The target was the toxin component of a toxin-antitoxin system from Micromonospora.

Target sequence: MLNRAVMLSPRGIVAVIAAHELSHVELHERLGSHTGQIPQWFDEGLAVLVSNAPRYLRPDGTVDRCRVSSDDALPVTRAEWLRAASADEQVYAKAACQVSRYVDAHGGGRAVLDLIDRLHRGDTFADVVGGV

Starting binder: MSREEVLRRYPKVISKVAERLEPFFKDQFKDGGSEEIFEFIKEFIEENIEELAKEQSKYFSDD

Folding the sequences together gives this model.
């Protein structure tokens, strides 16, 4: 059982989970009707980055936040994600790695807003990210 | 997310956070049940809203 003081610290599980869930809300509100055009792995990987989750990321301040990489395709649907997360404790780290590398390749902090803008203009997720 | 946007949206978040945290708090909140966990999480979010918004703005703010 985790100590309450550890759980409530700035980097404790409560703060990480709260930031993770707020990331989903923010992304979905900005995407609106385009929410279905984002694969689940991107949504979850971004939430790991936004929450600065120490279990799944290289330390804050590193250029490449990727801790665990994978050449395998990552889960696209919510159902596939839930199954993968049940079977592979590293799937969050793998998704975060791919999102971190997208961010690095597309101008850093603006990269997510640029993706959202392009989806609203009619581009597909593959159009924006496929050149990575 | 701005502070105002976080305040508007955190009710959506509280139940998700509570669901994920319940196994960690079950023994500590056993007598009070899930309502004490919800209030605890709500108070935590409200007390830390500026820090939570700061993390969101790294990826969702046009600076």

All structures and binding effects described here were predicted by computation, and none was measured.

## Mutant 1: F60I

Binder F60, on the second helix, lay against target E26, L27, R30, L46 and V112, and its backbone hydrogen-bonded to R30. In the F60I mutant, the binder's predicted hold on the target was weaker. The mutant could not be placed reliably, so its contacts were unknown. A short, branched isoleucine probably could not span the surface that the ring had covered. The starting binder remained the template for further edits.

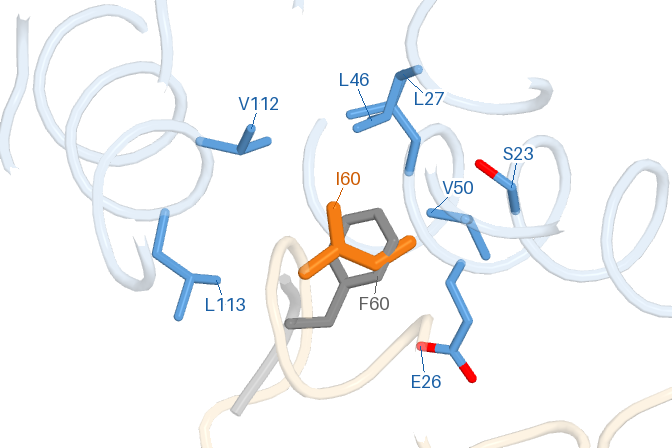
F60I near target E26, L27, L46 and V112, with the old side chain in gray, the new one in orange and target residues in blue. Throughout, dashed lines are the polar contacts of just the one model drawn; the description keeps to bonds found in a majority of the models.

## Mutant 2: K16E+S61W

On the binder's first helix, K16 rested against target E21, while S61, in the tail, grazed target L113. After K16E+S61W, the binder was predicted to bind much as before. It adopted a different pose, with E16 brushing target R11 and A15 and W61 finding no lasting partner. That rearrangement made either edit hard to interpret, and neither was kept.

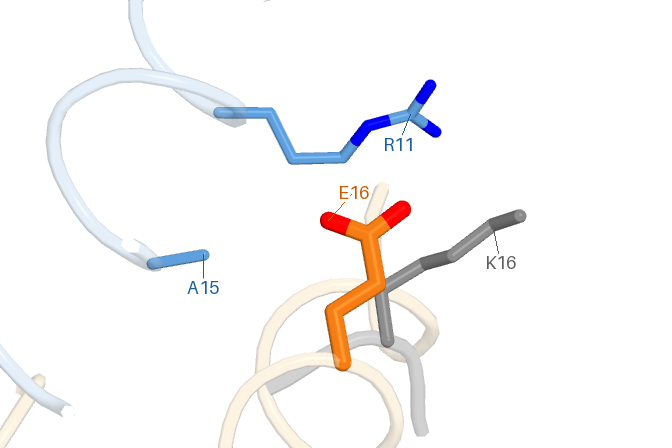
K16E near target R11 and A15, with the old binder overlaid on the new pose.

## Mutant 3: E55M

Binder E55, on the second helix, only skimmed target V50 and N52. With E55M made, binding was expected to be better. The methionine settled against target A19 and S51, and its flexible, nonpolar side chain probably suited this uncharged patch better than a carboxylate did. The gain came even though binder K58 now sat near the like-charged target R65. This mutant became the template.

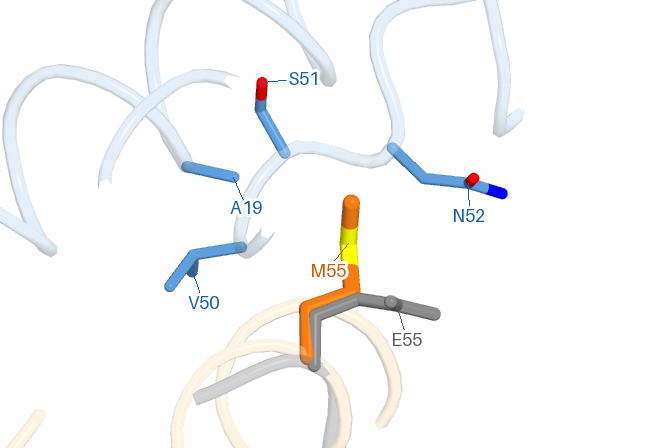
E55M beside target A19, V50, S51 and N52.

## Mutant 4: E36Q

Binder E36, on the second helix, had no consistent contact with the target. The short version for E36Q: no change in predicted binding. Glutamine found no partner either, although binder L52 picked up target L22. Removing a charge outside the interface apparently mattered little, and the template stayed.

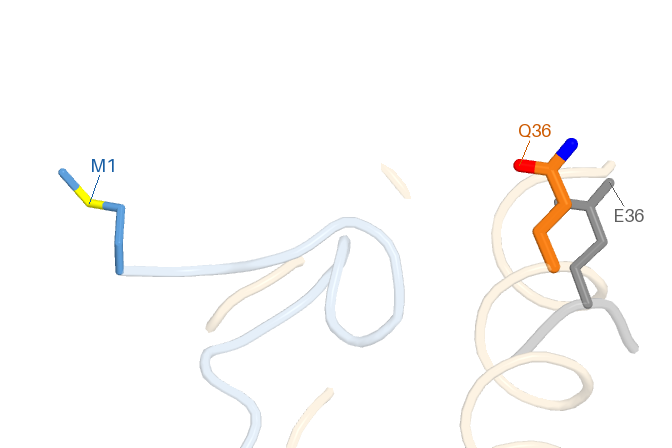
E36Q shown with target M1.

## Mutant 5: Y59K

Binder Y59, late in the second helix, nestled among target L46, L49, V50, V103 and V112. In the Y59K mutant, the modelled hold on the target was far weaker, and no trustworthy pose emerged. Those target residues are all hydrophobic, so lysine probably gave up the ring's packing while bringing a charge that would be costly to bury. The template kept its tyrosine.

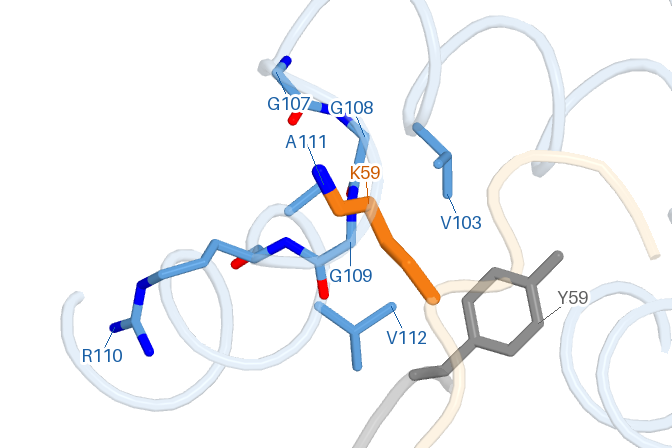
Y59K overlaid on the earlier design's pose, near target V103, G109, R110 and V112.

## Mutant 6: R20Q+L52F

Binder R20, on the first helix, touched target I17 and formed a salt bridge with E21. Binder L52, on the second, covered target A18 and A19. After R20Q+L52F, predicted binding stayed about the same. Q20 retained target I17 and hydrogen-bonded to E21, while F52 extended its reach to target A15 and L22. Broader packing may have offset the lost salt bridge, but the edits were not tested separately. The template was unchanged.

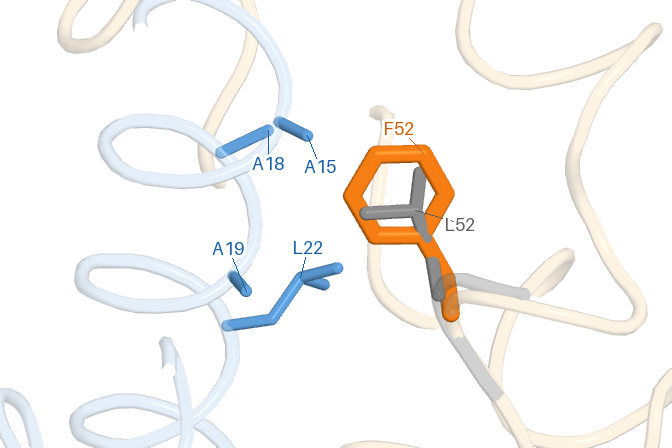
L52F beside target A15, A18, A19 and L22.

## Mutant 7: V17K+F44W

Binder V17, on the first helix, sat against target I17, A18 and E21, and F44, on the second, met target V14 and A15. With V17K+F44W made, binding was expected to be poorer. K17 formed a salt bridge with target E21 but left I17 and A18, while W44 added target R11. Binder V13, K16 and R20 also lost packing, which suggested that the new charge pair did not repay a disturbed first helix. The bulkier tryptophan could have contributed too, and both edits were dropped.

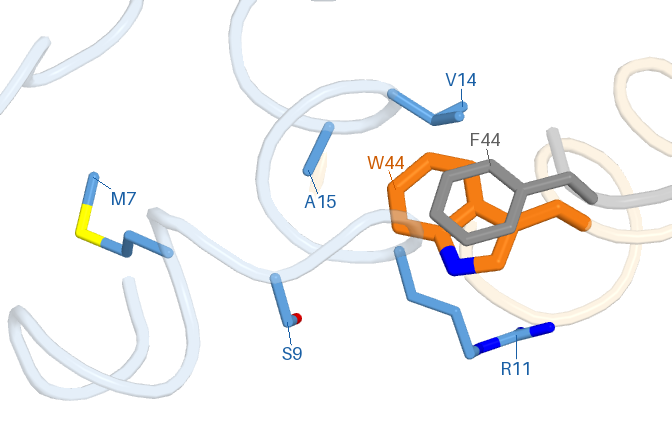
F44W near target R11, V14 and A15.

## Mutant 8: V13A+F25Y+M55I

On the binder's first helix, V13 touched target L22 and F25 touched target M7. Binder M55 lay on target A19 and S51. The short version for V13A+F25Y+M55I: worse predicted binding. A13 scarcely reached target E21 and L22, Y25 met target V14 and hydrogen-bonded to the backbone of P10, and I55 traded target S51 for V50. Thinner packing at position 13 or a branched side chain at 55 may have been the cost, though neither was isolated. The template stayed.

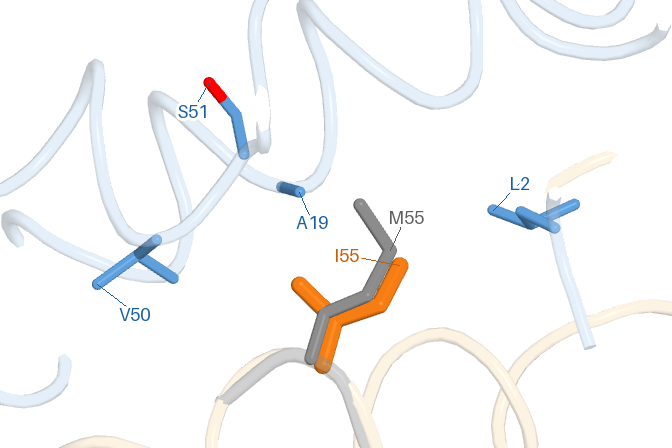
M55I beside target A19, V50 and S51.

## Mutant 9: E36M

Binder E36 still lacked a regular partner on the target. In the E36M mutant, the computed hold was essentially unchanged. Methionine made no lasting contact, but the pose shifted, and binder R9 lost its packing with target V25 and E29, as did binder Y59 with target V112. A hydrophobic side chain presumably offered little with nothing to lie against. The edit was not kept.

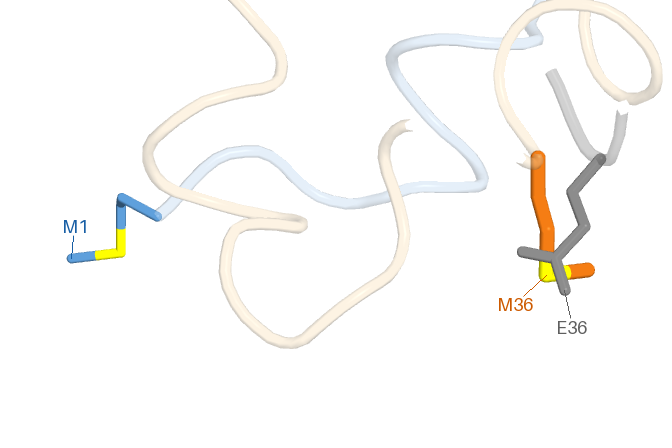
E36M shown with target M1.

## Mutant 10: M1L+Y59F

Binder M1, ahead of the first helix, touched target L22 and E26, while Y59 occupied the target's hydrophobic patch around L49 and V103. After M1L+Y59F, the binder was predicted to bind as before. L1 only grazed target E26, F59 kept all of the tyrosine's partners, and binder V13 and L52 gained target V25 and L22, respectively. Read alongside Y59K, this suggested that the ring mattered more than its hydroxyl. The template was retained.

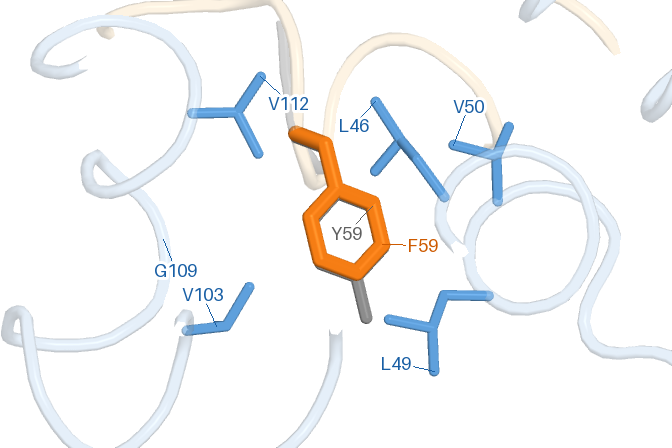
Y59F among target L46, L49, V50, V103 and V112.

## Mutant 11: K12R+K16L+E36R

In this template, neither binder K12, on the first helix, nor E36 engaged the target consistently, while K16 leaned on target E21. With K12R+K16L+E36R made, binding was expected to be poorer. The binder took a different pose, with R12 unpartnered, L16 on target A15 and R36 in a salt bridge with target E26. The new contacts probably did not make up for leaving the original arrangement, and the edits were discarded.

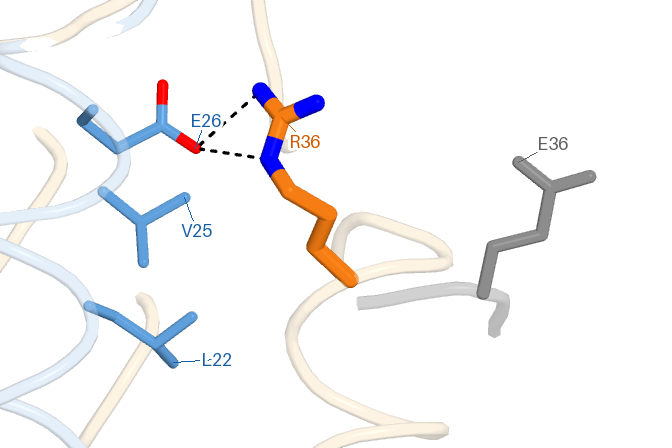
E36R near target L22, V25 and E26, with the old binder overlaid on the new pose.

## Mutant 12: F60Q

The ring of binder F60 spanned target L27, L46 and V112, along with E26 and R30. The short version for F60Q: worse binding in the prediction. The pose changed, and glutamine held no stable contact. Since both a polar and an aliphatic replacement had fared worse, the large ring probably helped to anchor the binder. F60 stayed in the template.

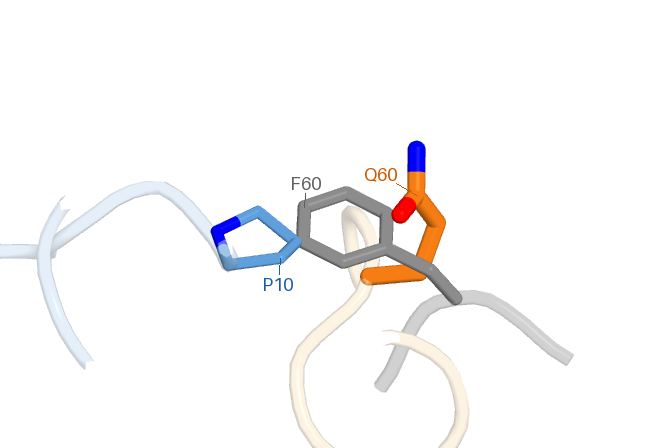
F60Q shown with target P10, with the old binder overlaid on the new pose.

## Mutant 13: R9K+L52F

Binder R9, on the first helix, lay along target V25 and E29 and formed salt bridges with E26 and E29. Binder L52 covered target A18 and A19. In the R9K+L52F mutant, the predicted hold was stronger.

K9 preserved the arginine's contacts, and F52 again added target A15 and L22. Elsewhere, binder K12 gained target V25 and I45 gained target A18, while Y59 lost target V112 and K16 approached the like-charged target R78. Small alanines leave room for a ring, so F52 plausibly helped, this time with the salt bridge at binder position 20 intact. Its share could not be separated from that of K9. Both edits entered the template.

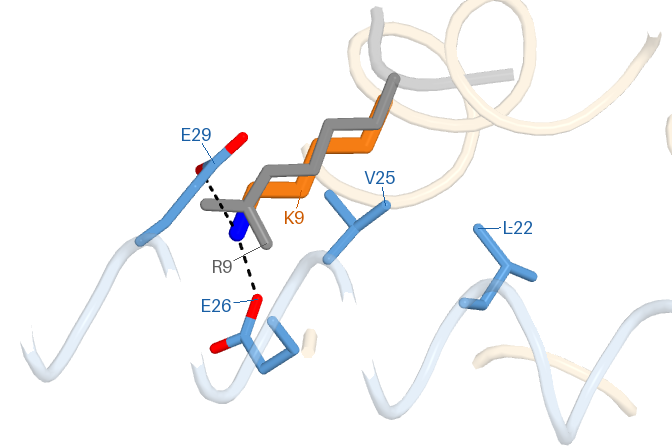
R9K beside target L22, V25, E26 and E29.

## Mutant 14: K16R+F25Y+F40Y

Binder K16 touched target E21 near R78, F25 now had no regular contact, and F40, on the second helix, met target V14. After K16R+F25Y+F40Y, the binder was predicted to bind more loosely. R16 gained a salt bridge with target E21, but Y25 and Y40 merely brushed target M7 and L8, respectively. Losing the packing against target V14 may have outweighed the new bridge, though no single edit could be blamed. The template stood.

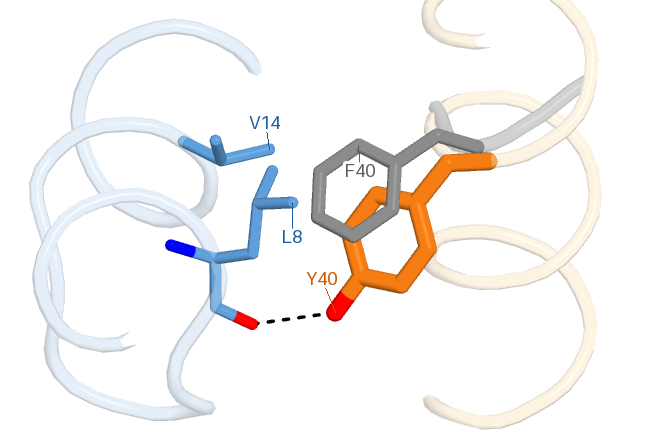
F40Y near target L8 and V14.

## Mutant 15: K12V

Binder K12 now rested on target V25 and formed a salt bridge with E29. With K12V made, binding was expected to be poorer. Valine maintained neither contact. The position seemed to need lysine's reach and charge, with the hydrocarbon stem lying on the target's valine and the tip meeting its glutamate. The template kept K12.

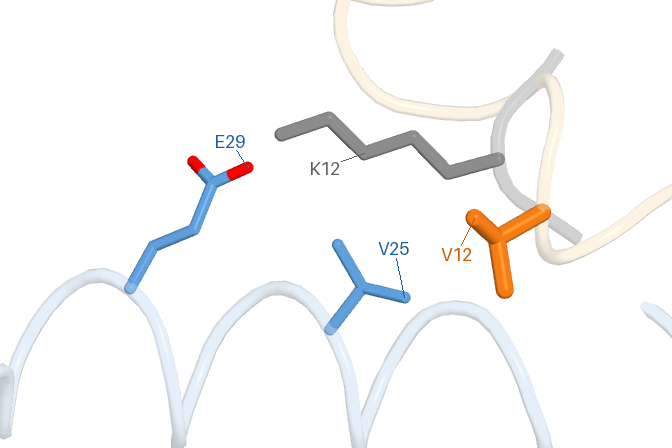
K12V near target V25 and E29.

## Mutant 16: Q28T+Q56L

Binder Q28, late in the first helix, had no persistent partner. Q56, on the second, touched target L22 and hydrogen-bonded to the backbone of A19. The short version for Q28T+Q56L: about the same predicted binding. T28 stayed unengaged, while L56 gave up the hydrogen bond and lay against target L22 and V50. Binder K9, F44 and F60 each lost some packing, so gains and losses may have cancelled. This mutant was set aside.

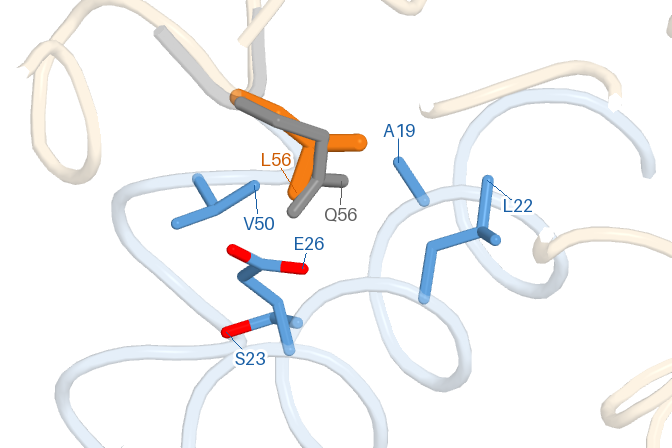
Q56L near target A19, L22, S23 and V50.

## Mutant 17: K12F+F44Y+E51A

Binder K12 engaged target V25 and E29, F44 lay on target R11, V14 and A15, and E51, on the second helix, had no stable contact. In the K12F+F44Y+E51A mutant, the modelled hold was far weaker. F12 kept target V25 but lost the salt bridge, and Y44 exchanged target R11 for L8. Binder F40 left target V14, although binder L21 and F24 gained packing. The missing bridge echoed K12V and probably contributed, but the contacts did not fully explain so large a drop. The template was unchanged.

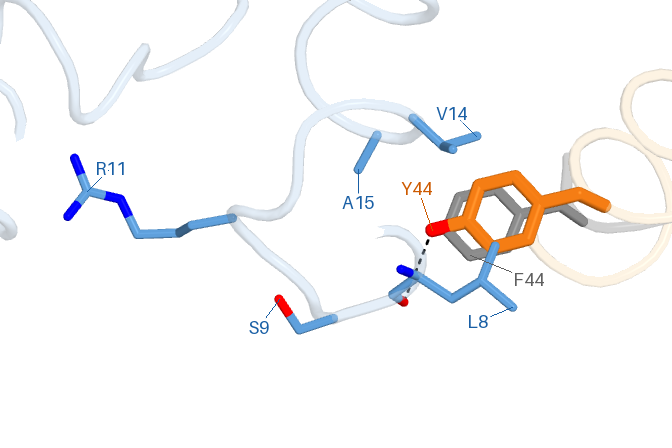
F44Y beside target L8, R11, V14 and A15.

## Mutant 18: R20K+F25Y+Q56L

Binder R20 lay against target I17 and E21, forming a salt bridge with the latter. F25 was unengaged, and Q56 met target L22 and the backbone of A19. After R20K+F25Y+Q56L, the binder was predicted to bind tighter.

K20 preserved the arginine's contacts, Y25 found no lasting partner, and L56 fitted against target L22, S23 and V50. Binder K16 also no longer sat close to target R78. Leucine packing without the losses seen in mutant 16, together with less charge repulsion, might explain the gain, but the credit belonged to the combination. All three edits joined the template.

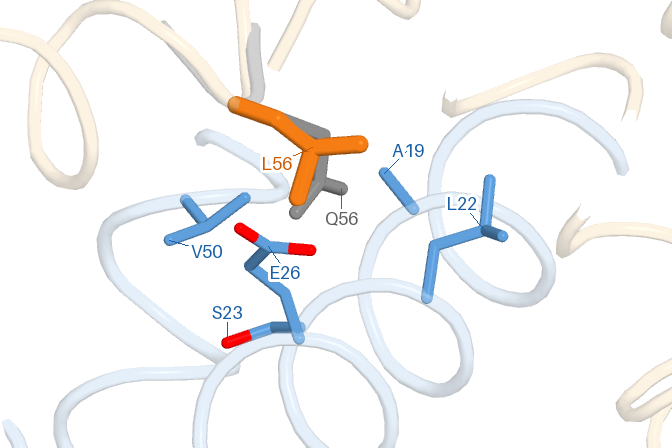
Q56L near target A19, L22, S23 and V50.

## Mutant 19: V13A+Q28D+F40Y

Binder V13 touched target E21, L22 and V25, Q28 remained unengaged, and F40 met target V14. With V13A+Q28D+F40Y made, binding was expected to be comparable. A13 lost only target V25, D28 found no partner, and Y40 stayed on target V14. Binder L56 lost target S23, and K16 again neared target R78. A13 and Y40 retained more of their packing than in mutants 8 and 14, which may be why they were tolerated here. The template stayed.

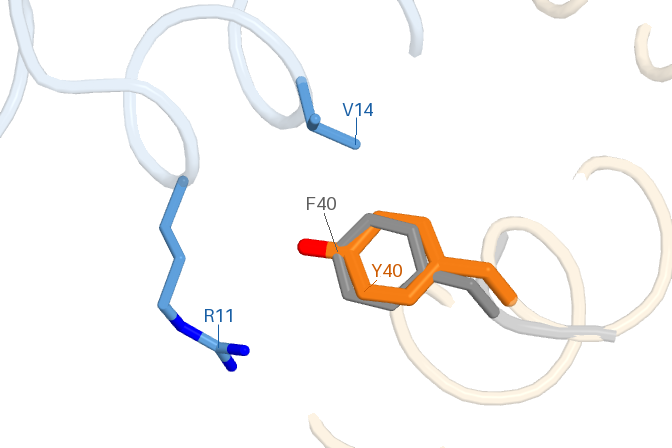
F40Y near target R11 and V14.

## The final design and the target's preferences

The best design was mutant 18, which carried R9K+R20K+F25Y+L52F+E55M+Q56L relative to the starting binder. Its predicted binding was far better than at the start, and its interface was modelled with confidence.

Final binder: MSREEVLRKYPKVISKVAEKLEPFYKDQFKDGGSEEIFEFIKEFIEENIEEFAKMLSKYFSDD

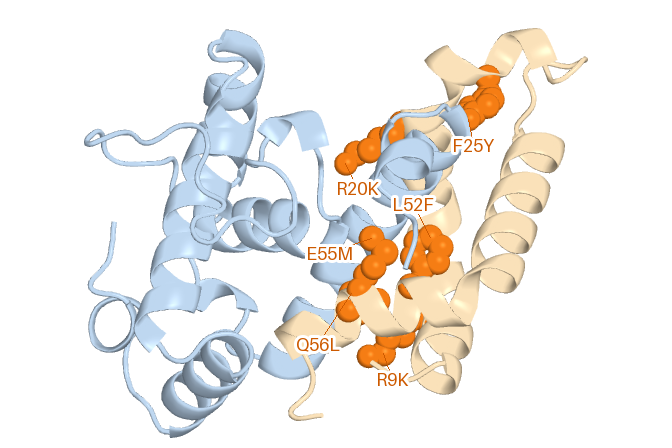
The whole final complex, with the target in pale blue, the binder in pale orange and the side chains that differ from the start as orange spheres.

The predictions favored aromatic rings at the end of the binder's second helix: tyrosine or phenylalanine at 59, against target L46, L49, V50 and V103, and phenylalanine at 60, against target L27, L46 and V112. Earlier in that helix, they favored nonpolar side chains. Methionine at 55, on target A19 and S51, was the only gain traced to a single edit. Binder F52, over the target's alanines, and L56, on target L22 and V50, each appeared in both an improved and a neutral combination. Binder F40 and F44 continued this surface to target V14.

On the first helix, the favored designs paired nonpolar V13, V17 and L21 with long, positive side chains facing the target's glutamates. Binder position 9 met target E26 and E29, position 12 met target E29, and position 20 met target E21. Lysine served at all three.

The predictions argued against lysine at binder position 59, losing the ring at 60, and giving up reach and charge at 12. Less certainly, they disfavored a charge at 17 or a larger or more polar ring at 44. Edits at the unengaged positions 28 and 36 brought no evident benefit, and new salt bridges did not rescue mutants that lost existing packing or changed pose.